The starting design is a 121-residue nanobody that sits against the strands and nearby loops of its target, a bacterial DUF2442 domain-containing protein.

Target sequence: MNPYVKAASALPDHRLLLTFENGDERIFDVTPYLERGVFVRLKNPSLFKLVKVVAGSVEWPGEIDLSYDTLYLGSQAAQHPHAA

Starting nanobody: QVQLVESGGGSVQAGGSLRLSCAASGVTSGNVPMGWFRQAPGKQREFVAAILVRIGFTYYADSVKGRFTITRDNAKNTMYLQMDSLKPEDTAVYYCNALVLLYDEPNADYWGQGTQVTVSS

A model of the two together, with the target as the first chain:
Amino acid sequence: MNPYVKAASALPDHRLLLTFENGDERIFDVTPYLERGVFVRLKNPSLFKLVKVVAGSVEWPGEIDLSYDTLYLGSQAAQHPHAA
Amino acid sequence: QVQLVESGGGSVQAGGSLRLSCAASGVTSGNVPMGWFRQAPGKQREFVAAILVRIGFTYYADSVKGRFTITRDNAKNTMYLQMDSLKPEDTAVYYCNALVLLYDEPNADYWGQGTQVTVSS
Repeated sequence: MNPYVKAASALPDHRLLLTFENGDERIFDVTPYLERGVFVRLKNPSLFKLVKVVAGSVEWPGEIDLSYDTLYLGSQAAQHPHAA
Repeated sequence: QVQLVESGGGSVQAGGSLRLSCAASGVTSGNVPMGWFRQAPGKQREFVAAILVRIGFTYYADSVKGRFTITRDNAKNTMYLQMDSLKPEDTAVYYCNALVLLYDEPNADYWGQGTQVTVSS
């Protein structure tokens, strides 16, 4: 079972930084979705950056959402080691 | 108050290299993601590269992949863009941006004043 999203942040070039409940941090590219129905509106950066986590998935204003399954399966793992 | 100061721009011949610097000061976390954008005359500002230091992740616009490298010196709170194999199409004003202020403080965008890069054929 794929983990739920715990936190999401908008990044440049239509990417999301996602933190999942299992501790994974992953990068999701929303670009392929920008040609689909309501997702076209996310081409507007002001709307794109309003992403928020709702019930383990992400949503934007206007009933635009992506499920935790889609986000996990379609994202890249961020590489660790940290420069911390 | 976040302040960003770019430097290192200049003129080079095609195939040459430049290294841009962006010094950040003001109220920022030590884990502030940063990025570079550029704007050529008569064109819209475009994304170039970003570095997410906390998670060790970098990414680039397709047009610069393999030629540009973004790094950060955390001790100096300074971001660098190494630009190799420069082409005339890379001619632009380059701006640094504090991306994690979007991440930590939504809707806050901070930009430097820009540094000119000119690549002649």

Residues are numbered sequentially along each chain, not by an antibody scheme, and belong to the nanobody unless marked as the target's. Framework residues F37 and F47, Y59 in CDR2 and L99 in CDR3 gather around the target's P12. Elsewhere in CDR2, L52 rests on target L11, F57 covers target I27 and A78, and R54 forms a salt bridge with target E25. Every structure and binding effect here is computed, not measured.

What happens with R54->Y in CDR2? Predicted binding is much weaker. Arginine pairs its positive charge with the target's E25, while the tyrosine variant cannot be placed reliably. Losing that charge pair is a likely cause, and R54 stays.

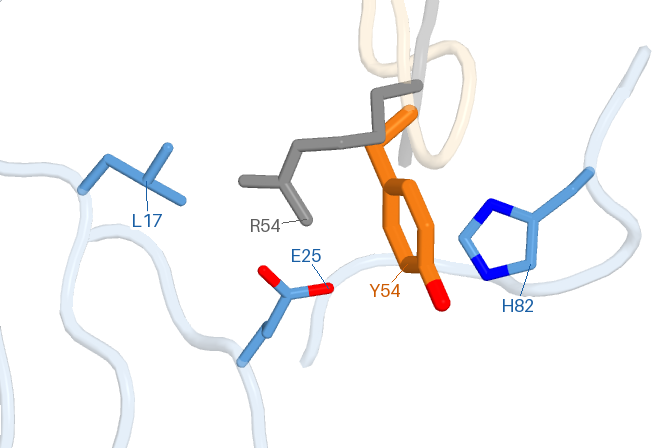
R54->Y overlaid on the earlier pose near target L17, E25 and H82, with the old side chain gray, the new one orange and target residues blue. Throughout, dashed lines are the polar contacts of just the one model drawn; the discussion ignores those that don't recur across predictions.

How about L99->V in CDR3? Computed binding goes up, making this the best design so far. Valine lies against target P12 just as leucine does, and N107 gains a hydrogen bond to the backbone of target A10. The shorter side chain may let the loop settle closer to that strand.

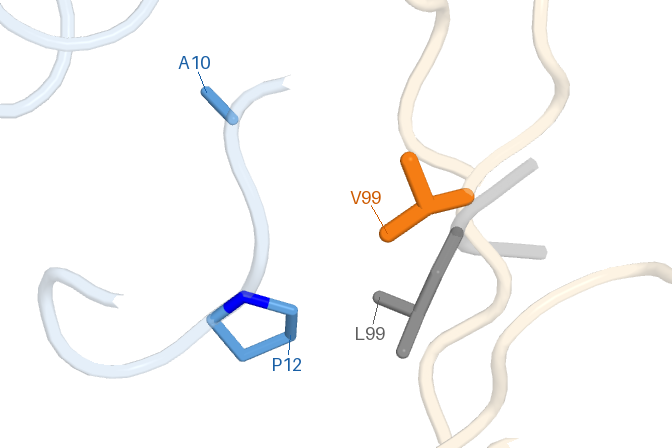
L99->V beside target A10 and P12.

What does N107->P do, further along CDR3? It sends computed binding sharply down. Besides its bond to target A10, N107 makes a backbone hydrogen bond to target K49. Proline has neither a side-chain amide nor a backbone NH, and it constrains the loop, which could explain why no convincing pose emerges.

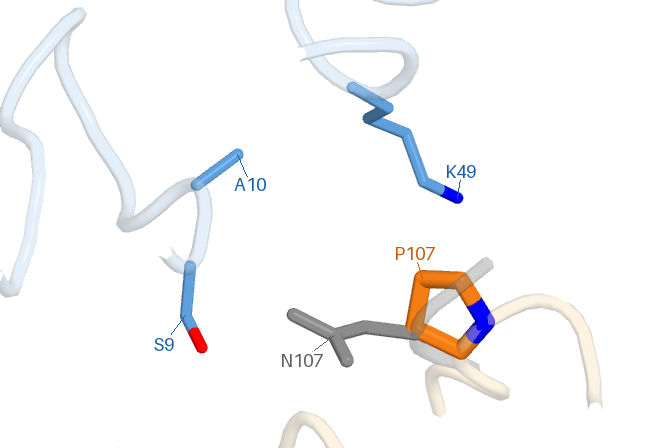
N107->P overlaid on the earlier pose near target S9, A10 and K49.

And F57->L in CDR2? Predicted binding is far weaker than for the best design so far. Phenylalanine leans on target I27, whereas the leucine variant's placement is uncertain. Both are hydrophobic, so the ring's broad, flat face may be what matters.

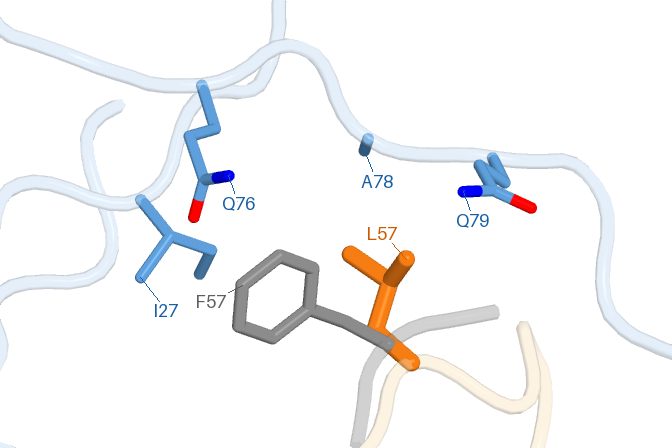
F57->L overlaid on the earlier pose near target I27, Q76, A78 and Q79.

What comes of F57->Y + L101->P + P106->G? Computed binding drops steeply. The original residues touch target I27, S9 and L50 respectively, and the variant has no dependable pose. Adding one proline and removing another could reshape CDR3, but this step cannot separate the three changes.

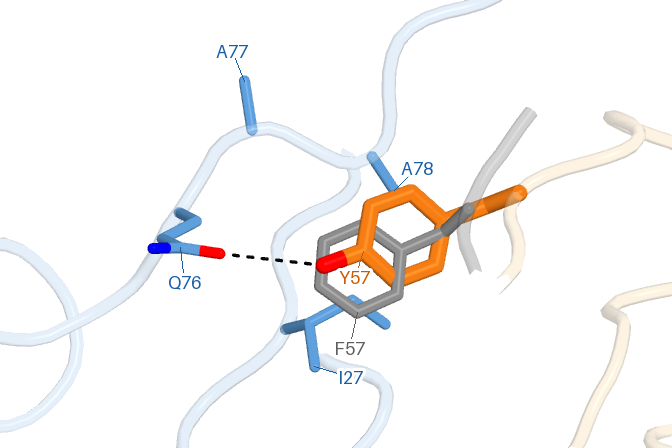
F57->Y with target I27, Q76, A77 and A78.

How does G56->V fare in CDR2? Predicted binding becomes much weaker. Glycine only grazes target Q79 and H80, and with valine the complex cannot be modelled with confidence. A side chain may crowd this spot, or the loop may need backbone angles that come easily only to glycine.

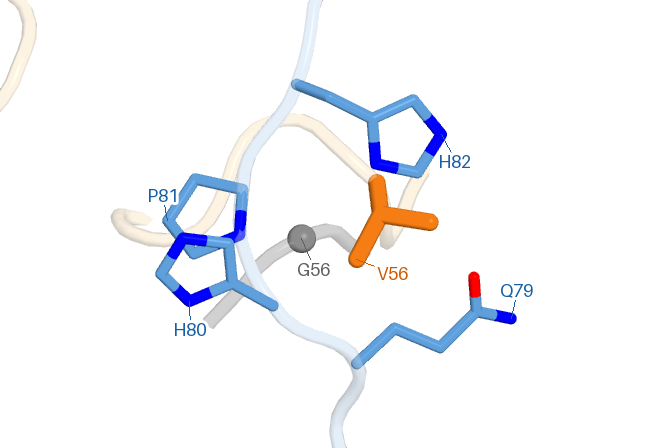
G56->V overlaid on the earlier pose near target Q79, H80, P81 and H82.

What about L52->V in the same loop? Predicted binding is stronger, and V52 joins V99 in the best design so far. Valine touches target L11 more lightly than leucine does, but I55 now meets target E25, and the backbone of T58 hydrogen-bonds to target Q79. Trimming one side chain seems to help its neighbors reach the surface.

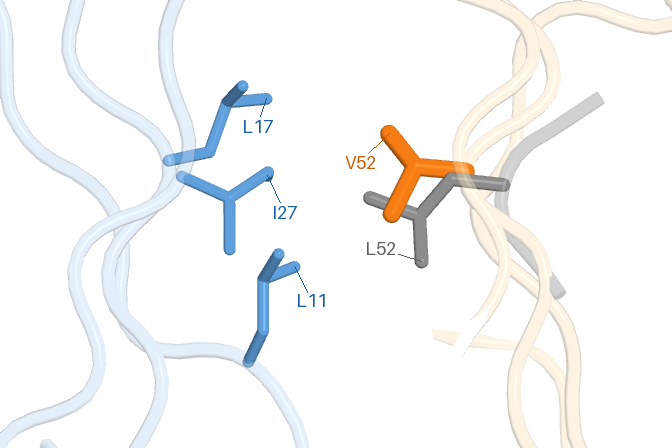
L52->V beside target L11, L17 and I27.

What follows from Y59->R in CDR2? Computed binding goes down a long way. Tyrosine lies against target P12 and R15 and hydrogen-bonds to that proline's backbone, while the arginine variant finds no reliable placement. Arginine removes the ring and brings a positive charge near the target's own R15, and either could be costly.

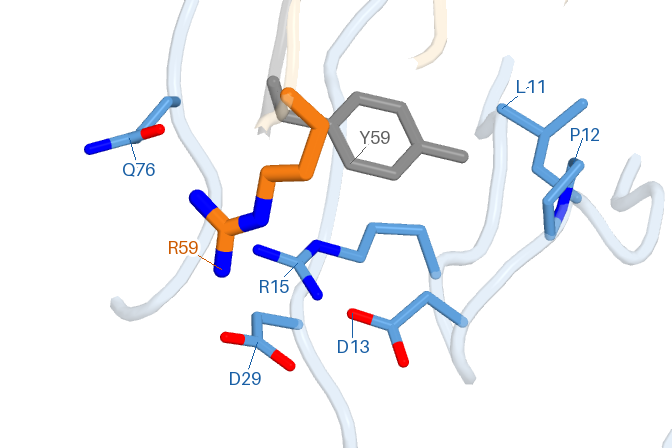
Y59->R overlaid on the earlier pose near target L11, P12, D13 and R15.

Where does F57->Y + L101->A + Y103->V lead? Computed binding stays about level, so the changes are left behind. Tyrosine keeps the ring against target I27 and Q79 and hydrogen-bonds to target Q76, while V52 and N107 gain contacts. However, the smaller CDR3 residues give up light touches on target A7, S9, L11 and L17, and T58 loses its bond. Gains and losses may cancel.

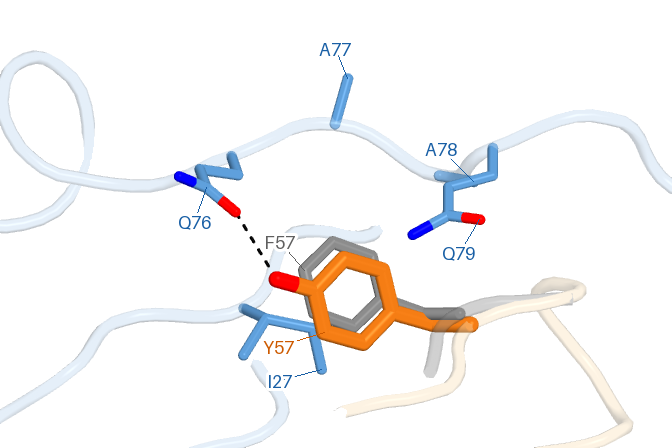
F57->Y with target I27, Q76, A78 and Q79.

How about V32->I in CDR1? Predicted binding is essentially unchanged, and V32 stays. Neither side chain keeps in contact with the target, which may be why the extra carbon matters little. F57 and T58 lose their contacts with target Q79 at no evident cost.

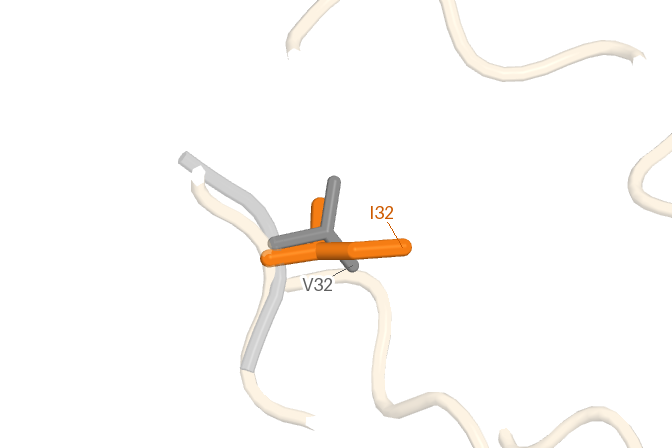
V32->I, with no target residue close enough to be drawn.

What happens with P33->A + F57->Y + D104->G? Computed binding goes up, and all three enter the best design so far. In CDR1, alanine only brushes target L11 and P12, where proline rests on target L11. Y57 stays on target I27 and adds a hydrogen bond to target Q76, while position 104 in CDR3 has no lasting contact either way. Elsewhere, A50 meets target P12, and V52 and L101 close in on target L11, though I55 leaves target E25 and I27 and T58 loses its bond. Snugger packing along that strand may explain the gain, but no single change can take the credit.

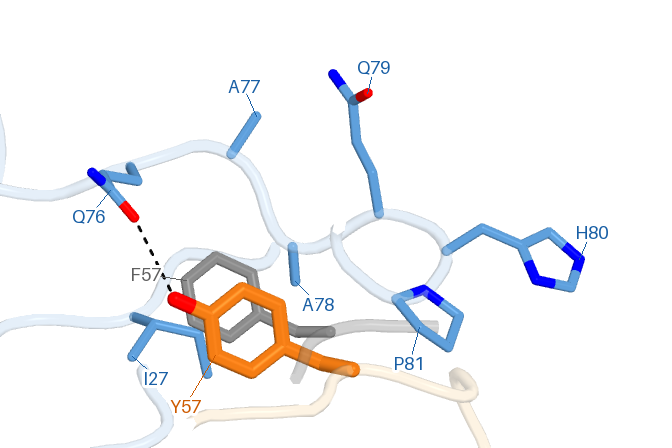
F57->Y with target I27 and the stretch from Q76 to P81.

And A50->L + R54->S + P106->H? Predicted binding is far weaker. In CDR2, leucine reaches target L11 as well as P12, but serine gives up the salt bridge to target E25. Histidine lies on target L50 as proline does. Y59 shifts from target P12 to hydrogen-bond with target D13 and R15, and Y57 loses its bond to target Q76. The missing charge and the added bulk at position 50 are both plausible causes.

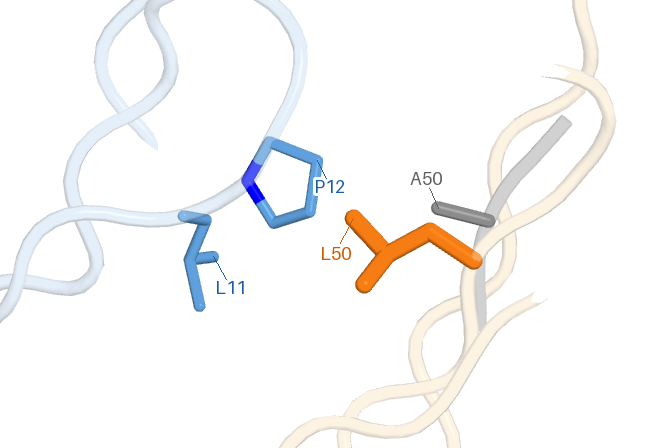
A50->L beside target L11 and P12.

What does I55->A + G56->K + P106->F do? Computed binding falls sharply. Beforehand, I55 rests on target A78, G56 grazes target P81 and P106 sits on target L50; afterward, the pose is uncertain. The result fits a need for glycine at 56, though shrinking I55 or losing the proline could matter as much.

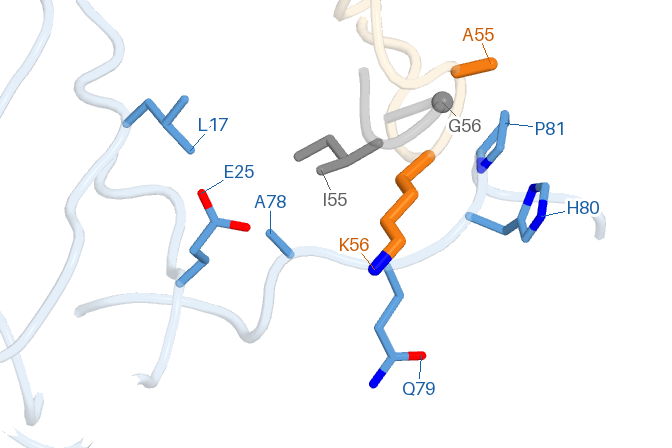
I55->A + G56->K overlaid on the earlier pose near target L17, E25 and A78 to P81.

How does L102->V fare in CDR3? Computed binding holds steady, and L102 is kept. Neither residue makes a lasting contact with the target, so shortening this side chain probably leaves the interface alone.

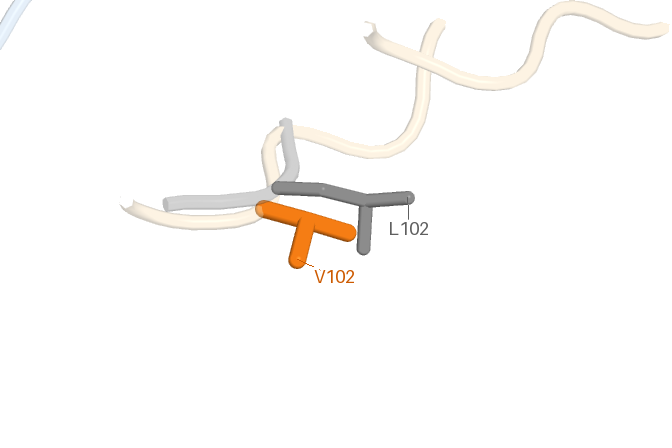
L102->V, with no target residue near enough to be drawn.

What comes of N31->I + L101->I + Y103->V? Predicted binding is about the same, so none is carried forward. Position 31 in CDR1 stays off the target. I101 trades packing against target L11 for a light touch on target S9, and V103 no longer reaches target A7. V52 moves from target L11 to L17, and N107 loses its bond to target A10. The contacts do not explain why these losses cost so little.

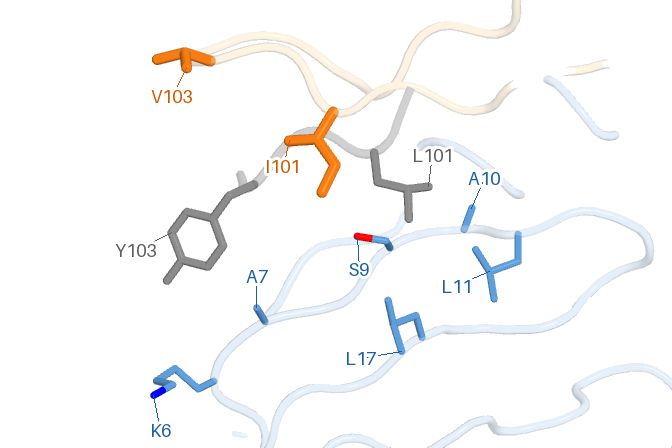
L101->I + Y103->V near target A7, S9, L11 and L17.

What about Y59->F? Computed binding goes down. Phenylalanine keeps the ring against target P12 and R15 and also reaches target L11, but without the hydroxyl it cannot hydrogen-bond to the backbone of target P12. That bond seems to be worth more than the extra packing, and Y59 stays.

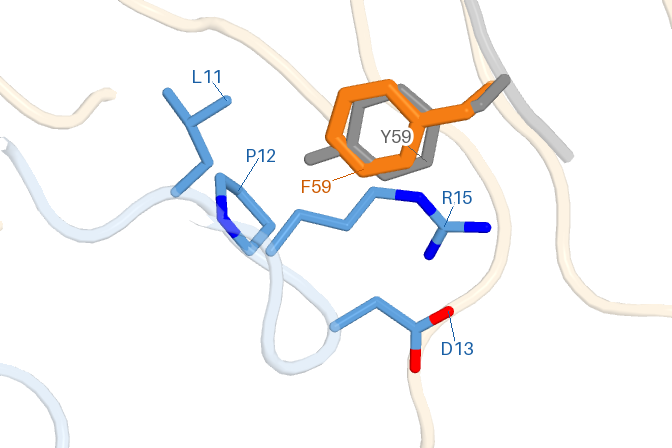
Y59->F beside target L11, P12, D13 and R15.

Where does R54->N lead? Predicted binding is weaker. Asparagine is shorter and neutral, and makes no steady contact where arginine bridges to target E25. Polarity alone appears to be no substitute for reach and charge.

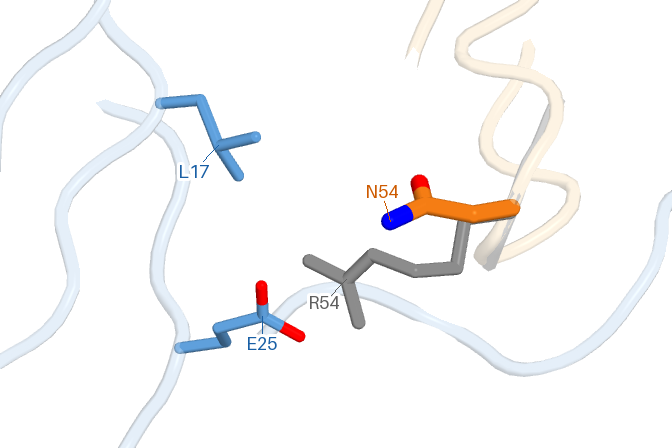
R54->N near target L17 and E25.

The best design overall carries P33->A + L52->V + F57->Y + L99->V + D104->G. Its predicted binding is much stronger than the starting design's, and its interface is modelled with moderate confidence.

Final nanobody: QVQLVESGGGSVQAGGSLRLSCAASGVTSGNVAMGWFRQAPGKQREFVAAIVVRIGYTYYADSVKGRFTITRDNAKNTMYLQMDSLKPEDTAVYYCNAVVLLYGEPNADYWGQGTQVTVSS

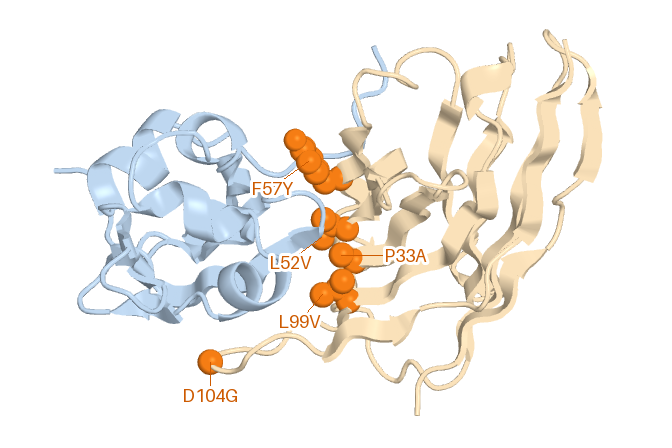
The final complex, with the target pale blue, the nanobody pale orange and the side chains that differ from the start as orange spheres.

Against this target, the predictions favor a close hydrophobic fit around its L11 and P12. F37, F47, A50, Y59 and V99 surround the proline, while V52 and L101 cover the leucine. Bigger is not always better here: valine outperforms leucine at both 52 and 99.

Around that patch, they favor a long, positive arginine at 54 for target E25, and a tyrosine at 59 whose hydroxyl reaches the backbone of target P12. Position 57 appears to need an aromatic ring over target I27; tyrosine there also bonds to target Q76, though it is never tested alone. I55, Y103, P106 and N107 complete the interface at target A78, A7, L50 and A10.

The predictions argue against removing the charge at 54, the ring at 57 or the hydroxyl at 59, and against valine at 56 or proline at 107. Replacing P106 also looks risky, although that evidence comes only from combined changes. Conservative swaps at 32 and 102, which make no steady contact with the target, make little difference.